Researcher: The target is a PilZ domain-containing protein from Sphingomonadaceae, possibly a single domain of it.

Target sequence: MEQVEQQQGTSAERRAGKRHSAVLLLGKICGDKPGVCLVHNISATGLMARFVDIPTVGQSICIEVRGLSPISGTVRWVNGRKAGVQFDSPQPYERIFSHENEDGTIPRAPRFAVTLAADVRVGTHKFTTAMIDVSAGGAKMVAEGKIQPGLAGHIVVRPLGTAISGTVAWVKDGRFGFRFVSPLSMDALAAIVALR

Starting minibinder, 81 residues: MKLKIYKIVVSVKQGNEPPVNYSFKANKKLDKKEIKKQAKKKIKIAKQLLWEQGFADSPNRKYKVYFYDKDGKVVAEEKEV

The predicted pose of the binder on its target:
Amino acid sequence: MEQVEQQQGTSAERRAGKRHSAVLLLGKICGDKPGVCLVHNISATGLMARFVDIPTVGQSICIEVRGLSPISGTVRWVNGRKAGVQFDSPQPYERIFSHENEDGTIPRAPRFAVTLAADVRVGTHKFTTAMIDVSAGGAKMVAEGKIQPGLAGHIVVRPLGTAISGTVAWVKDGRFGFRFVSPLSMDALAAIVALR
Amino acid sequence: MKLKIYKIVVSVKQGNEPPVNYSFKANKKLDKKEIKKQAKKKIKIAKQLLWEQGFADSPNRKYKVYFYDKDGKVVAEEKEV
């Protein structure tokens, strides 16, 4: 493609304060039943995303992405599974690219609070417990017994029945982090989040 | 000689899909060695971002890094093989 400059926005868009970056960012749609989207473009004034649950033009929406506080905006157009959102106020969108926050912490992809029963098999341990949050890359689980970092195995989220392979990444305060071998797709993550 | 870099862009291409770009603000003077080091660092960040967003590493994904001056001109390029 010869059009590298188009990926940075046109001169007119830059003069109007619109700057676009082509990205792929997992988005959490805030609300009583959180949703999942995949942000393809973002600027100070808006974003375009692909949605699992397609929004309606005019809908007020709140979206959380790594590096930013939750963003309020309005859906301005819909085309298939894609929609454009205009923000209520300008956003410091460049923070999504930062490796570290100002305080030295690392911004993470959104996590989805859930309350789901999951069967766990890691090392020699086998138990059923609660999954208390999930992201594309892992889950936070209630710990049972003497789980330690490094144990490999899988979890099964009960209604789904499919195994998700991974390793215990950390153990703290009666909980453990399970890091998936392969990250979940948007649709796979949405299927888990839709369960609760 | 050092170049004054205002923006770094990692362009990620997979197959026939349009490139996905990750832009990073910069305000630094960088020499040749520092440009190569920054390119490697930014590619690593782009890979982490993709992984966190549900896209595992793939040998079919190609990475190029563009370094821009204050006028929006590309003044250096690097790539991952």
């Amino acid at each position: 493609m010869e059009q590298v400059e188009q990926q940075q926005g046109t001169s007119a868009e830059r003069r109007a304060g619109k700057r676009h970056s082509a990205v792929l960012l997992l988005g959490k749609i805030c609300g009583d039943k959180p949703g999942v989207c995949l942000v393809h473009n973002i600027s100070a004034t808006g974003l375009m995303a692909r949605f699992v649950d397609i929004p309606t033009v005019g809908q007020s929406i709140c979206i959380e992405v790594r590096g930013l506080s939750p963003i309020s905006g309005t859906v301005r157009w819909v085309n298939g599974r894609k929609a454009g959102v205009q923000f209520d106020s300008p956003q410091p969108y460049e923070r999504i690219f930062s490796h570290e926050n100002e305080d030295g912490t690392i911004p993470r992809a959104p996590r989805f609070a859930v309350t789901l029963a999951a069967d766990v098999r890691v090392g020699t341990h086998k138990f059923t417990t609660a999954m208390i949050d999930v992201s594309a890359g892992g889950a936070k689980m209630v710990a049972e017994g003497k789980i330690q970092p490094g144990l490999a195995g899988h979890i099964v989220v009960r209604p789904l029945g499919t195994a998700i392979s991974g390793t215990v990444a950390w153990v703290k305060d009666g909980r453990f982090g399970f890091r998936f071998v392969s990250p979940l797709s948007m649709d796979a993550l949405a299927a888990i989040v839709a369960l609760r | 000689m050092k170049l004054k870099i205002y923006k770094i862009v990692v362009s990620v291409k997979q197959g026939n899909e349009p490139p996905v770009n990750y832009s990073f603000k910069a305000n630094k003077k960088l020499d040749k060695k520092e440009i190569k080091k920054q390119a490697k660092k930014k590619i690593k960040i782009a890979k982490q971002l993709l992984w966190e967003q549900g896209f595992a590493d793939s040998p079919n994904r190609k990475y190029k890094v563009y370094f821009y001056d204050k006028d929006g001109k590309v003044v250096a390029e690097e790539k991952e093989v």

Where is the site?

Modeller: It spans the target's Ala22 to Leu26 stretch, helical Phe97, and loops carrying Arg66, Arg108 and Pro183. Every structure and outcome here reflects a computed picture of the interface rather than an experiment.

Researcher: Each variant is compared with the best design so far, the parent. What do S23P and Q48E do?

Modeller: Binder Ser23, in strand 2, rests against target Phe97; Gln48, in the binder's first helix, has no steady partner. Predicted binding is stronger, and both mutations carry forward. Pro23 keeps the Phe97 contact, while Glu48 grazes target Arg108. Backbone stiffening or charge attraction could contribute.

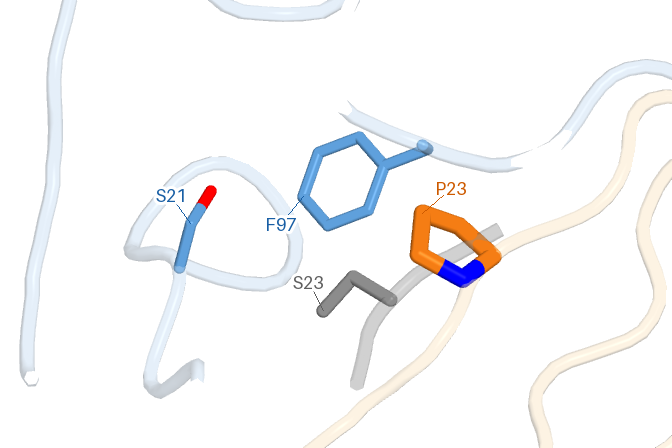
S23P beside target Ser21 and Phe97, with the old side chain gray, the new orange and target residues blue. The close-ups each come from a single predicted structure, whose polar contacts are dashed; some don't hold up in repeat predictions, and the text doesn't count them.

Researcher: And P19V?

Modeller: Pro19, in a binder loop, only brushes target Ala22. Predicted binding is about the same, so the parent stays. Valine makes equally faint contact, suggesting a peripheral position.

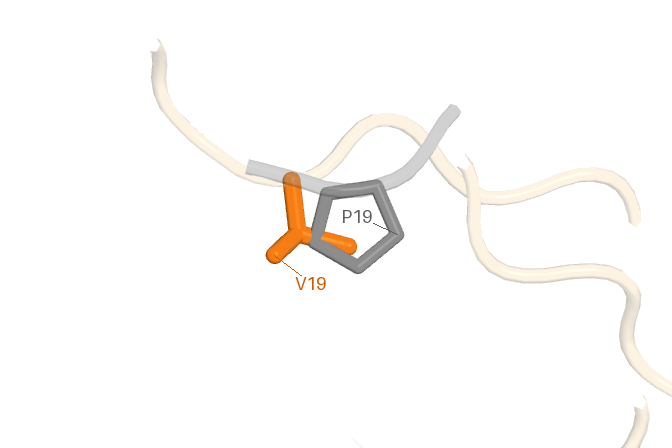
P19V, with no target residue close enough to draw.

Researcher: What about N21I with W51E?

Modeller: Binder Asn21, in strand 2, grazes target Ala22 and Phe97, while helical Trp51 lies against target Gly137, Arg179 and Pro183. The pair is expected to reduce affinity greatly and is dropped. The variant cannot be placed reliably, plausibly because glutamate cannot replace tryptophan's broad ring.

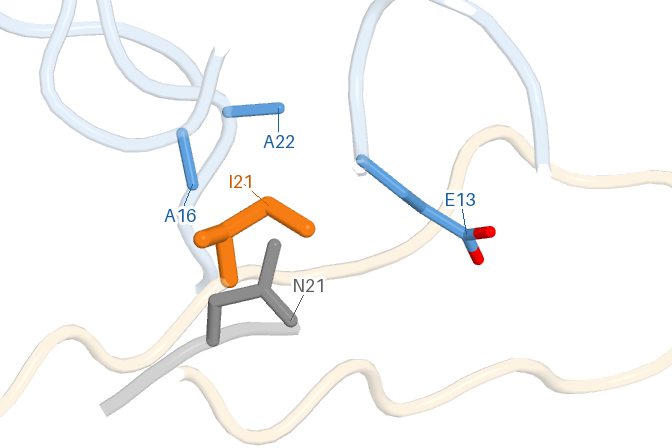
N21I with target Glu13, Ala16 and Ala22.

Researcher: And W51E with K42H?

Modeller: Lys42, on the binder's helix, has no stable target contact; Trp51 covers the patch around target Pro183. Predicted binding is far weaker, and neither is kept. Again no dependable pose emerges. The shared W51E is the likely cause, despite the opposite charge on target Arg179.

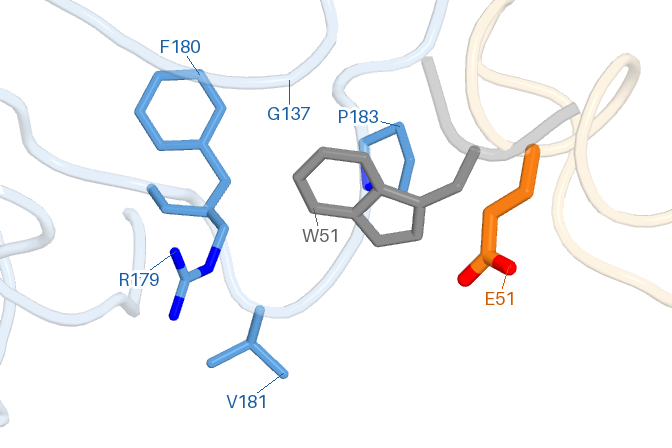
W51E with target Gly137, Arg179 and Pro183.

Researcher: What happens with P23A?

Modeller: Binder Pro23 sits against target Phe97. Expected affinity hardly changes, so proline stays. In a shifted pose, Ala23 forms backbone hydrogen bonds with target Phe97 and His99. Binder Phe24 gains target His99, and binder Gln53 trades target Leu24 for Ala109. Alanine restores the backbone NH that proline lacks, but gains and losses may cancel.

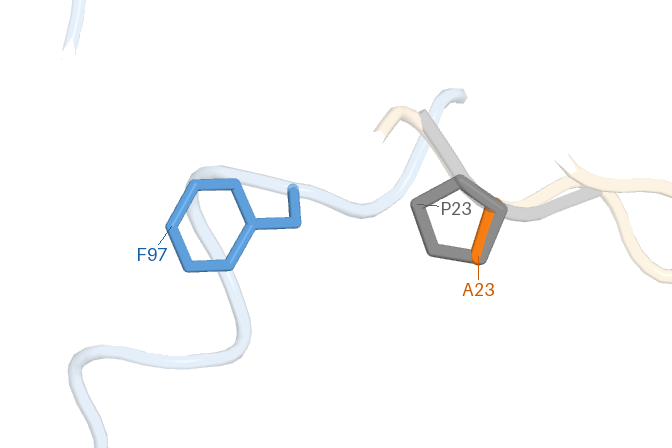
P23A near target Phe97, with the old binder laid onto the new pose.

Researcher: How about W51F and Y68M?

Modeller: Binder Trp51 meets target Gly137, Arg179 and Pro183; Tyr68, in binder strand 4, has no steady partner. Predicted binding holds level, and the parent remains. Phe51 keeps those contacts and adds target Ser182, binder Phe24 reaches target His99, and Met68 stays unengaged. A smaller aromatic ring apparently suffices.

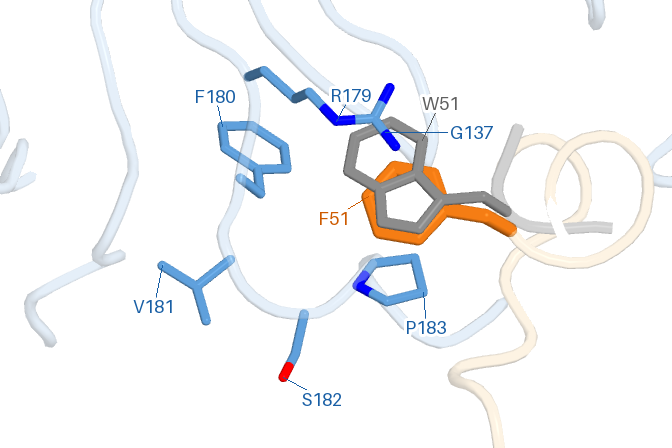
W51F with target Gly137, Arg179, Ser182 and Pro183.

Researcher: And P23I with L50M?

Modeller: Binder Pro23 contacts target Phe97, and helical Leu50 contacts target Leu24. Predicted binding is weaker, so both are discarded. Ile23 still meets Phe97, but Met50 has no lasting contact. Flexible methionine may cover Leu24 less well, though isoleucine could share the blame.

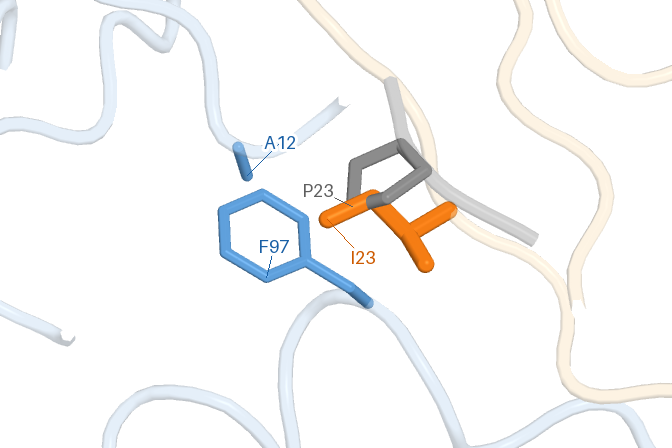
P23I with target Ala12 and Phe97.

Researcher: What do K7G and V20L give?

Modeller: Lys7, in binder strand 1, makes no steady target contact; Val20, in strand 2, lies along target Ala22, Val23 and Leu24. Together the mutations are expected to enhance affinity, giving a new parent. Leu20 keeps the same partners, Gly7 has none, and binder Phe24 gains target His99 as the pose shifts. Leucine may fill this nonpolar patch better, but its effect is not isolated.

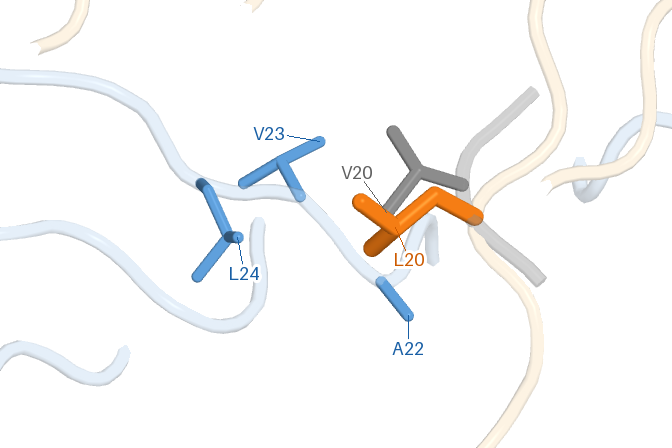
V20L with target Ala22, Val23 and Leu24.

Researcher: What about W51K and G72N?

Modeller: Binder Trp51 occupies its patch by target Arg179, and loop residue Gly72 skims target Gly9, Thr10 and Ser11. Predicted binding is much weaker, and the parent stands. The variant has no trustworthy pose. Lysine removes the ring and brings positive charge near Arg179, making it the likelier cause.

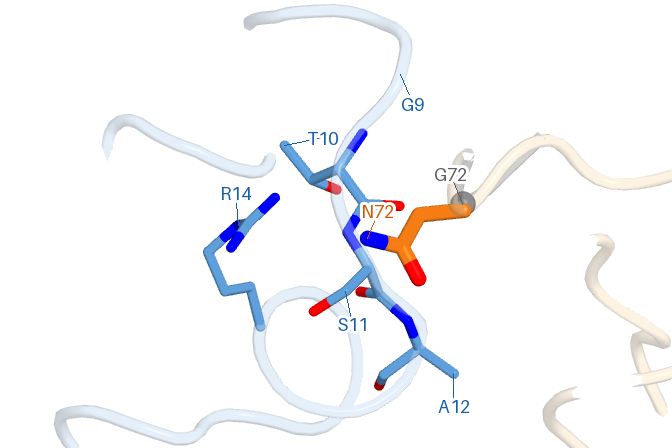
G72N near target Gly9, Thr10, Ser11 and Arg14, with the variant laid onto the parent's pose.

Researcher: And Y22R with E52Q?

Modeller: Binder Tyr22, in strand 2, lightly touches target Phe97; helical Glu52 brushes target Pro107, Arg108, Ala109 and Ala136. This pair is expected to reduce affinity and is set aside. Both keep their faint contacts, with Arg22 also grazing target Ala22 to Leu24, and Gln52 target Leu26. Adding a positive charge while removing a negative one may suit this arginine-rich site poorly.

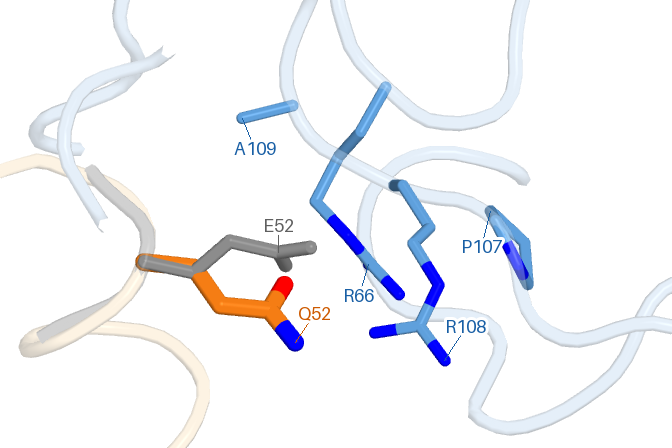
E52Q with target Arg66, Pro107, Arg108 and Ala109.

Researcher: What does L49M do?

Modeller: Leu49, on the binder's helix, just reaches target Arg66 and His99. Predicted binding is stronger, and the mutation joins the parent. In the adjusted pose, Met49 settles against target Phe97. Its longer, sulfur-containing side chain probably fits the aromatic ring well.

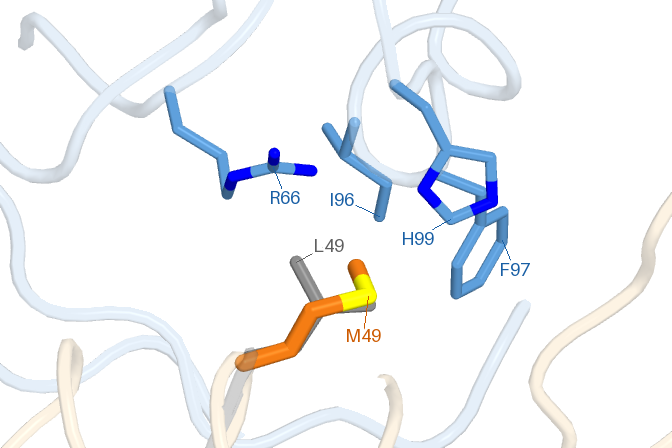
L49M with target Arg66, Ile96, Phe97 and His99.

Researcher: How do L50F and Q53E fare?

Modeller: Binder Leu50 touches target Leu24. Gln53, on the same helix, lies against target Leu24 and Leu25 and hydrogen-bonds to the Leu26 backbone. Predicted binding is far weaker, so neither carries forward. Yet those contacts survive, binder Glu53 and Glu52 form salt bridges with target Arg66, binder Met49 touches it too, and binder Tyr22 bonds to Leu24's backbone. The contacts do not explain this result.

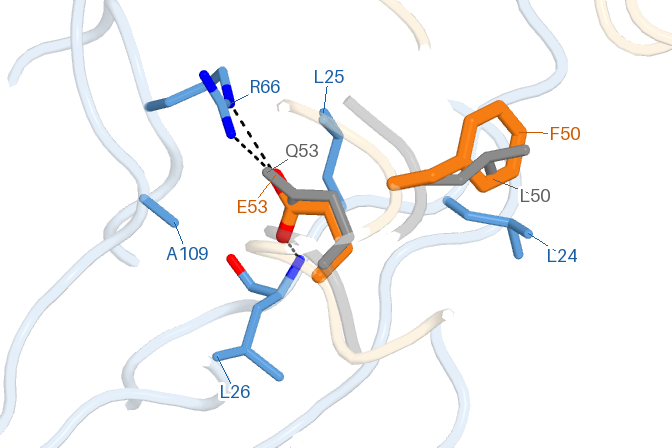
Q53E and L50F with target Leu24, Leu25, Leu26 and Arg66.

Researcher: And D71E?

Modeller: Asp71, in a binder loop, has no regular target partner. Expected affinity is essentially unchanged, and the parent stays. Glu71 finds no partner either, consistent with a conservative swap outside the interface.

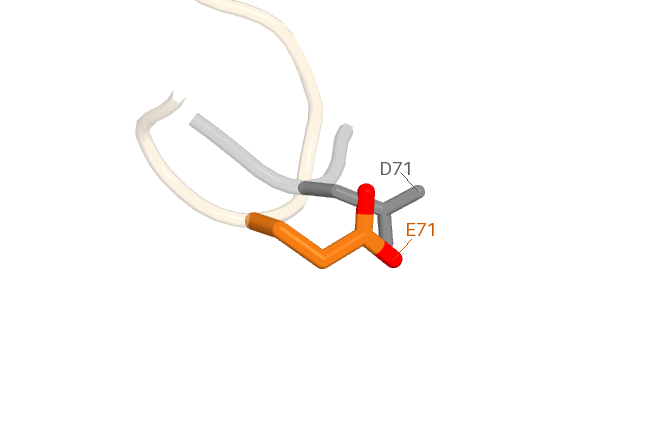
D71E, with no target residue near enough to show.

Researcher: What about P18I with P23V?

Modeller: Pro18, in a binder loop, grazes target Ala22, and Pro23 rests on target Phe97. The mutations are expected to reduce affinity sharply and are dropped. Ile18 brushes target Ala22 and Val23. The binder's new valine keeps Phe97, adds target Ala12 and Glu13, and makes backbone hydrogen bonds with Phe97 and His99. However, binder Leu20, Met49 and Gln53 lose target Ala22, Phe97 and Leu24, respectively. The shifted pose may cost more than it gains.

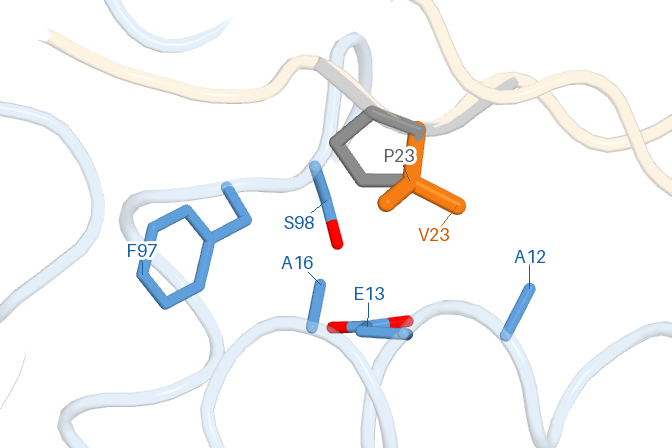
P23V near target Ala12, Glu13 and Phe97, with the old binder laid onto the new pose.

Researcher: And G54W with A56Y?

Modeller: Both lie in a binder loop, where Gly54 skims target Leu26, Ala136, Pro183 and Leu184, and Ala56 sits against Pro183. Predicted binding is much weaker, leaving the parent in place. No reliable pose remains. The large rings may crowd the site, or the loop may need glycine's flexibility.

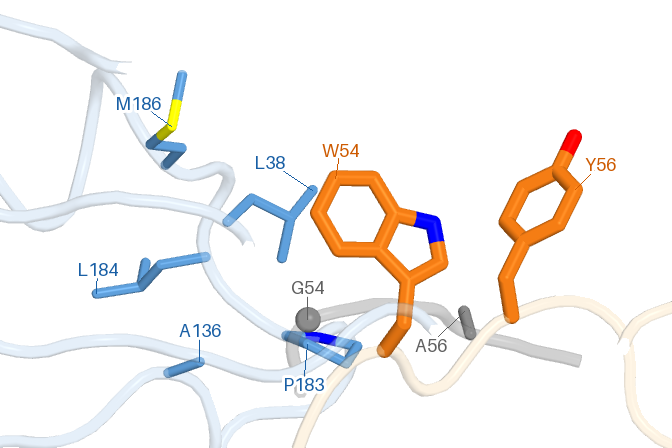
G54W and A56Y with target Leu38, Ala136, Pro183 and Leu184.

Researcher: What do Q53S and G72N do?

Modeller: Binder Gln53 contacts target Leu24 and Leu25 and bonds to the Leu26 backbone; binder Gly72 makes a backbone hydrogen bond to target Ser11. Predicted binding is stronger, and both are kept. Ser53 hydrogen-bonds to the Leu24 and Leu26 backbones and nestles against Leu25 and Leu26, while Asn72 only grazes target Arg14 and Arg15. Binder Asn21 gains a hydrogen bond to target Ala22, and binder Tyr22 bonds to target Leu24 and meets Val23, although binder Phe24 loses target His99. Serine's small size may allow a closer fit, but neither mutation appears alone.

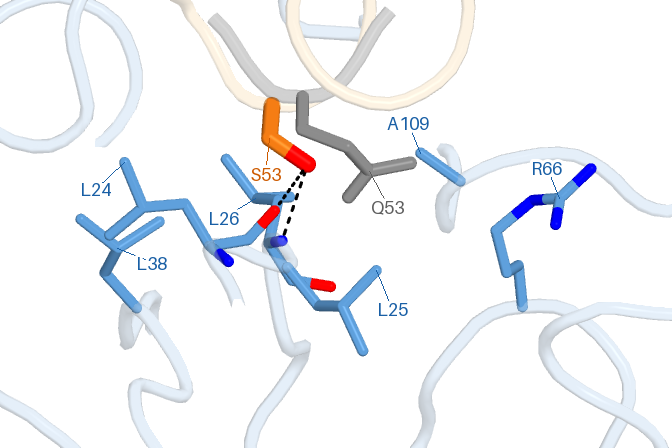
Q53S with target Leu24, Leu25, Leu26 and Leu38.

Researcher: Which design is best overall?

Modeller: That variant, carrying K7G, V20L, S23P, Q48E, L49M, Q53S and G72N. Its predicted binding is far stronger than the starting design's, with a confidently modelled interface.

Final sequence: MKLKIYGIVVSVKQGNEPPLNYPFKANKKLDKKEIKKQAKKKIKIAKEMLWESGFADSPNRKYKVYFYDKDNKVVAEEKEV

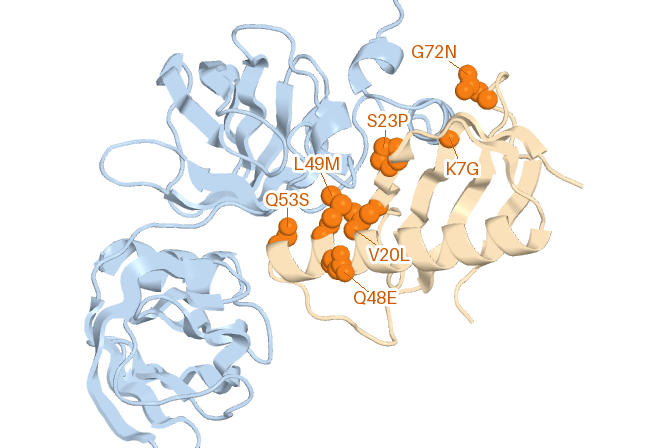
The final complex, with the target pale blue, the binder pale orange and side chains that differ from the start as orange spheres.

Researcher: What does this target want from a binder?

Modeller: The predictions favor a strand and a helix covering its nonpolar patches and hydrogen-bonding to its backbone. On the binder's strand, hydrophobic Leu20 and aromatic Tyr22 follow target Ala22 to Leu24, while proline or alanine serves at position 23 beside target Phe97.

On the binder's helix, they favor methionine at 49 against target Phe97, leucine at 50 against target Leu24, and an aromatic ring at 51 against target Pro183. The best design also offers acidic Glu52 to target Arg66 and small, polar Ser53 to the target backbone.

They argue against charge at binder position 51. With less certainty, because the mutations come in pairs, they also disfavor isoleucine or valine at 23, arginine at 22 with a neutral 52, phenylalanine at 50 with glutamate at 53, and bulky rings at 54 and 56.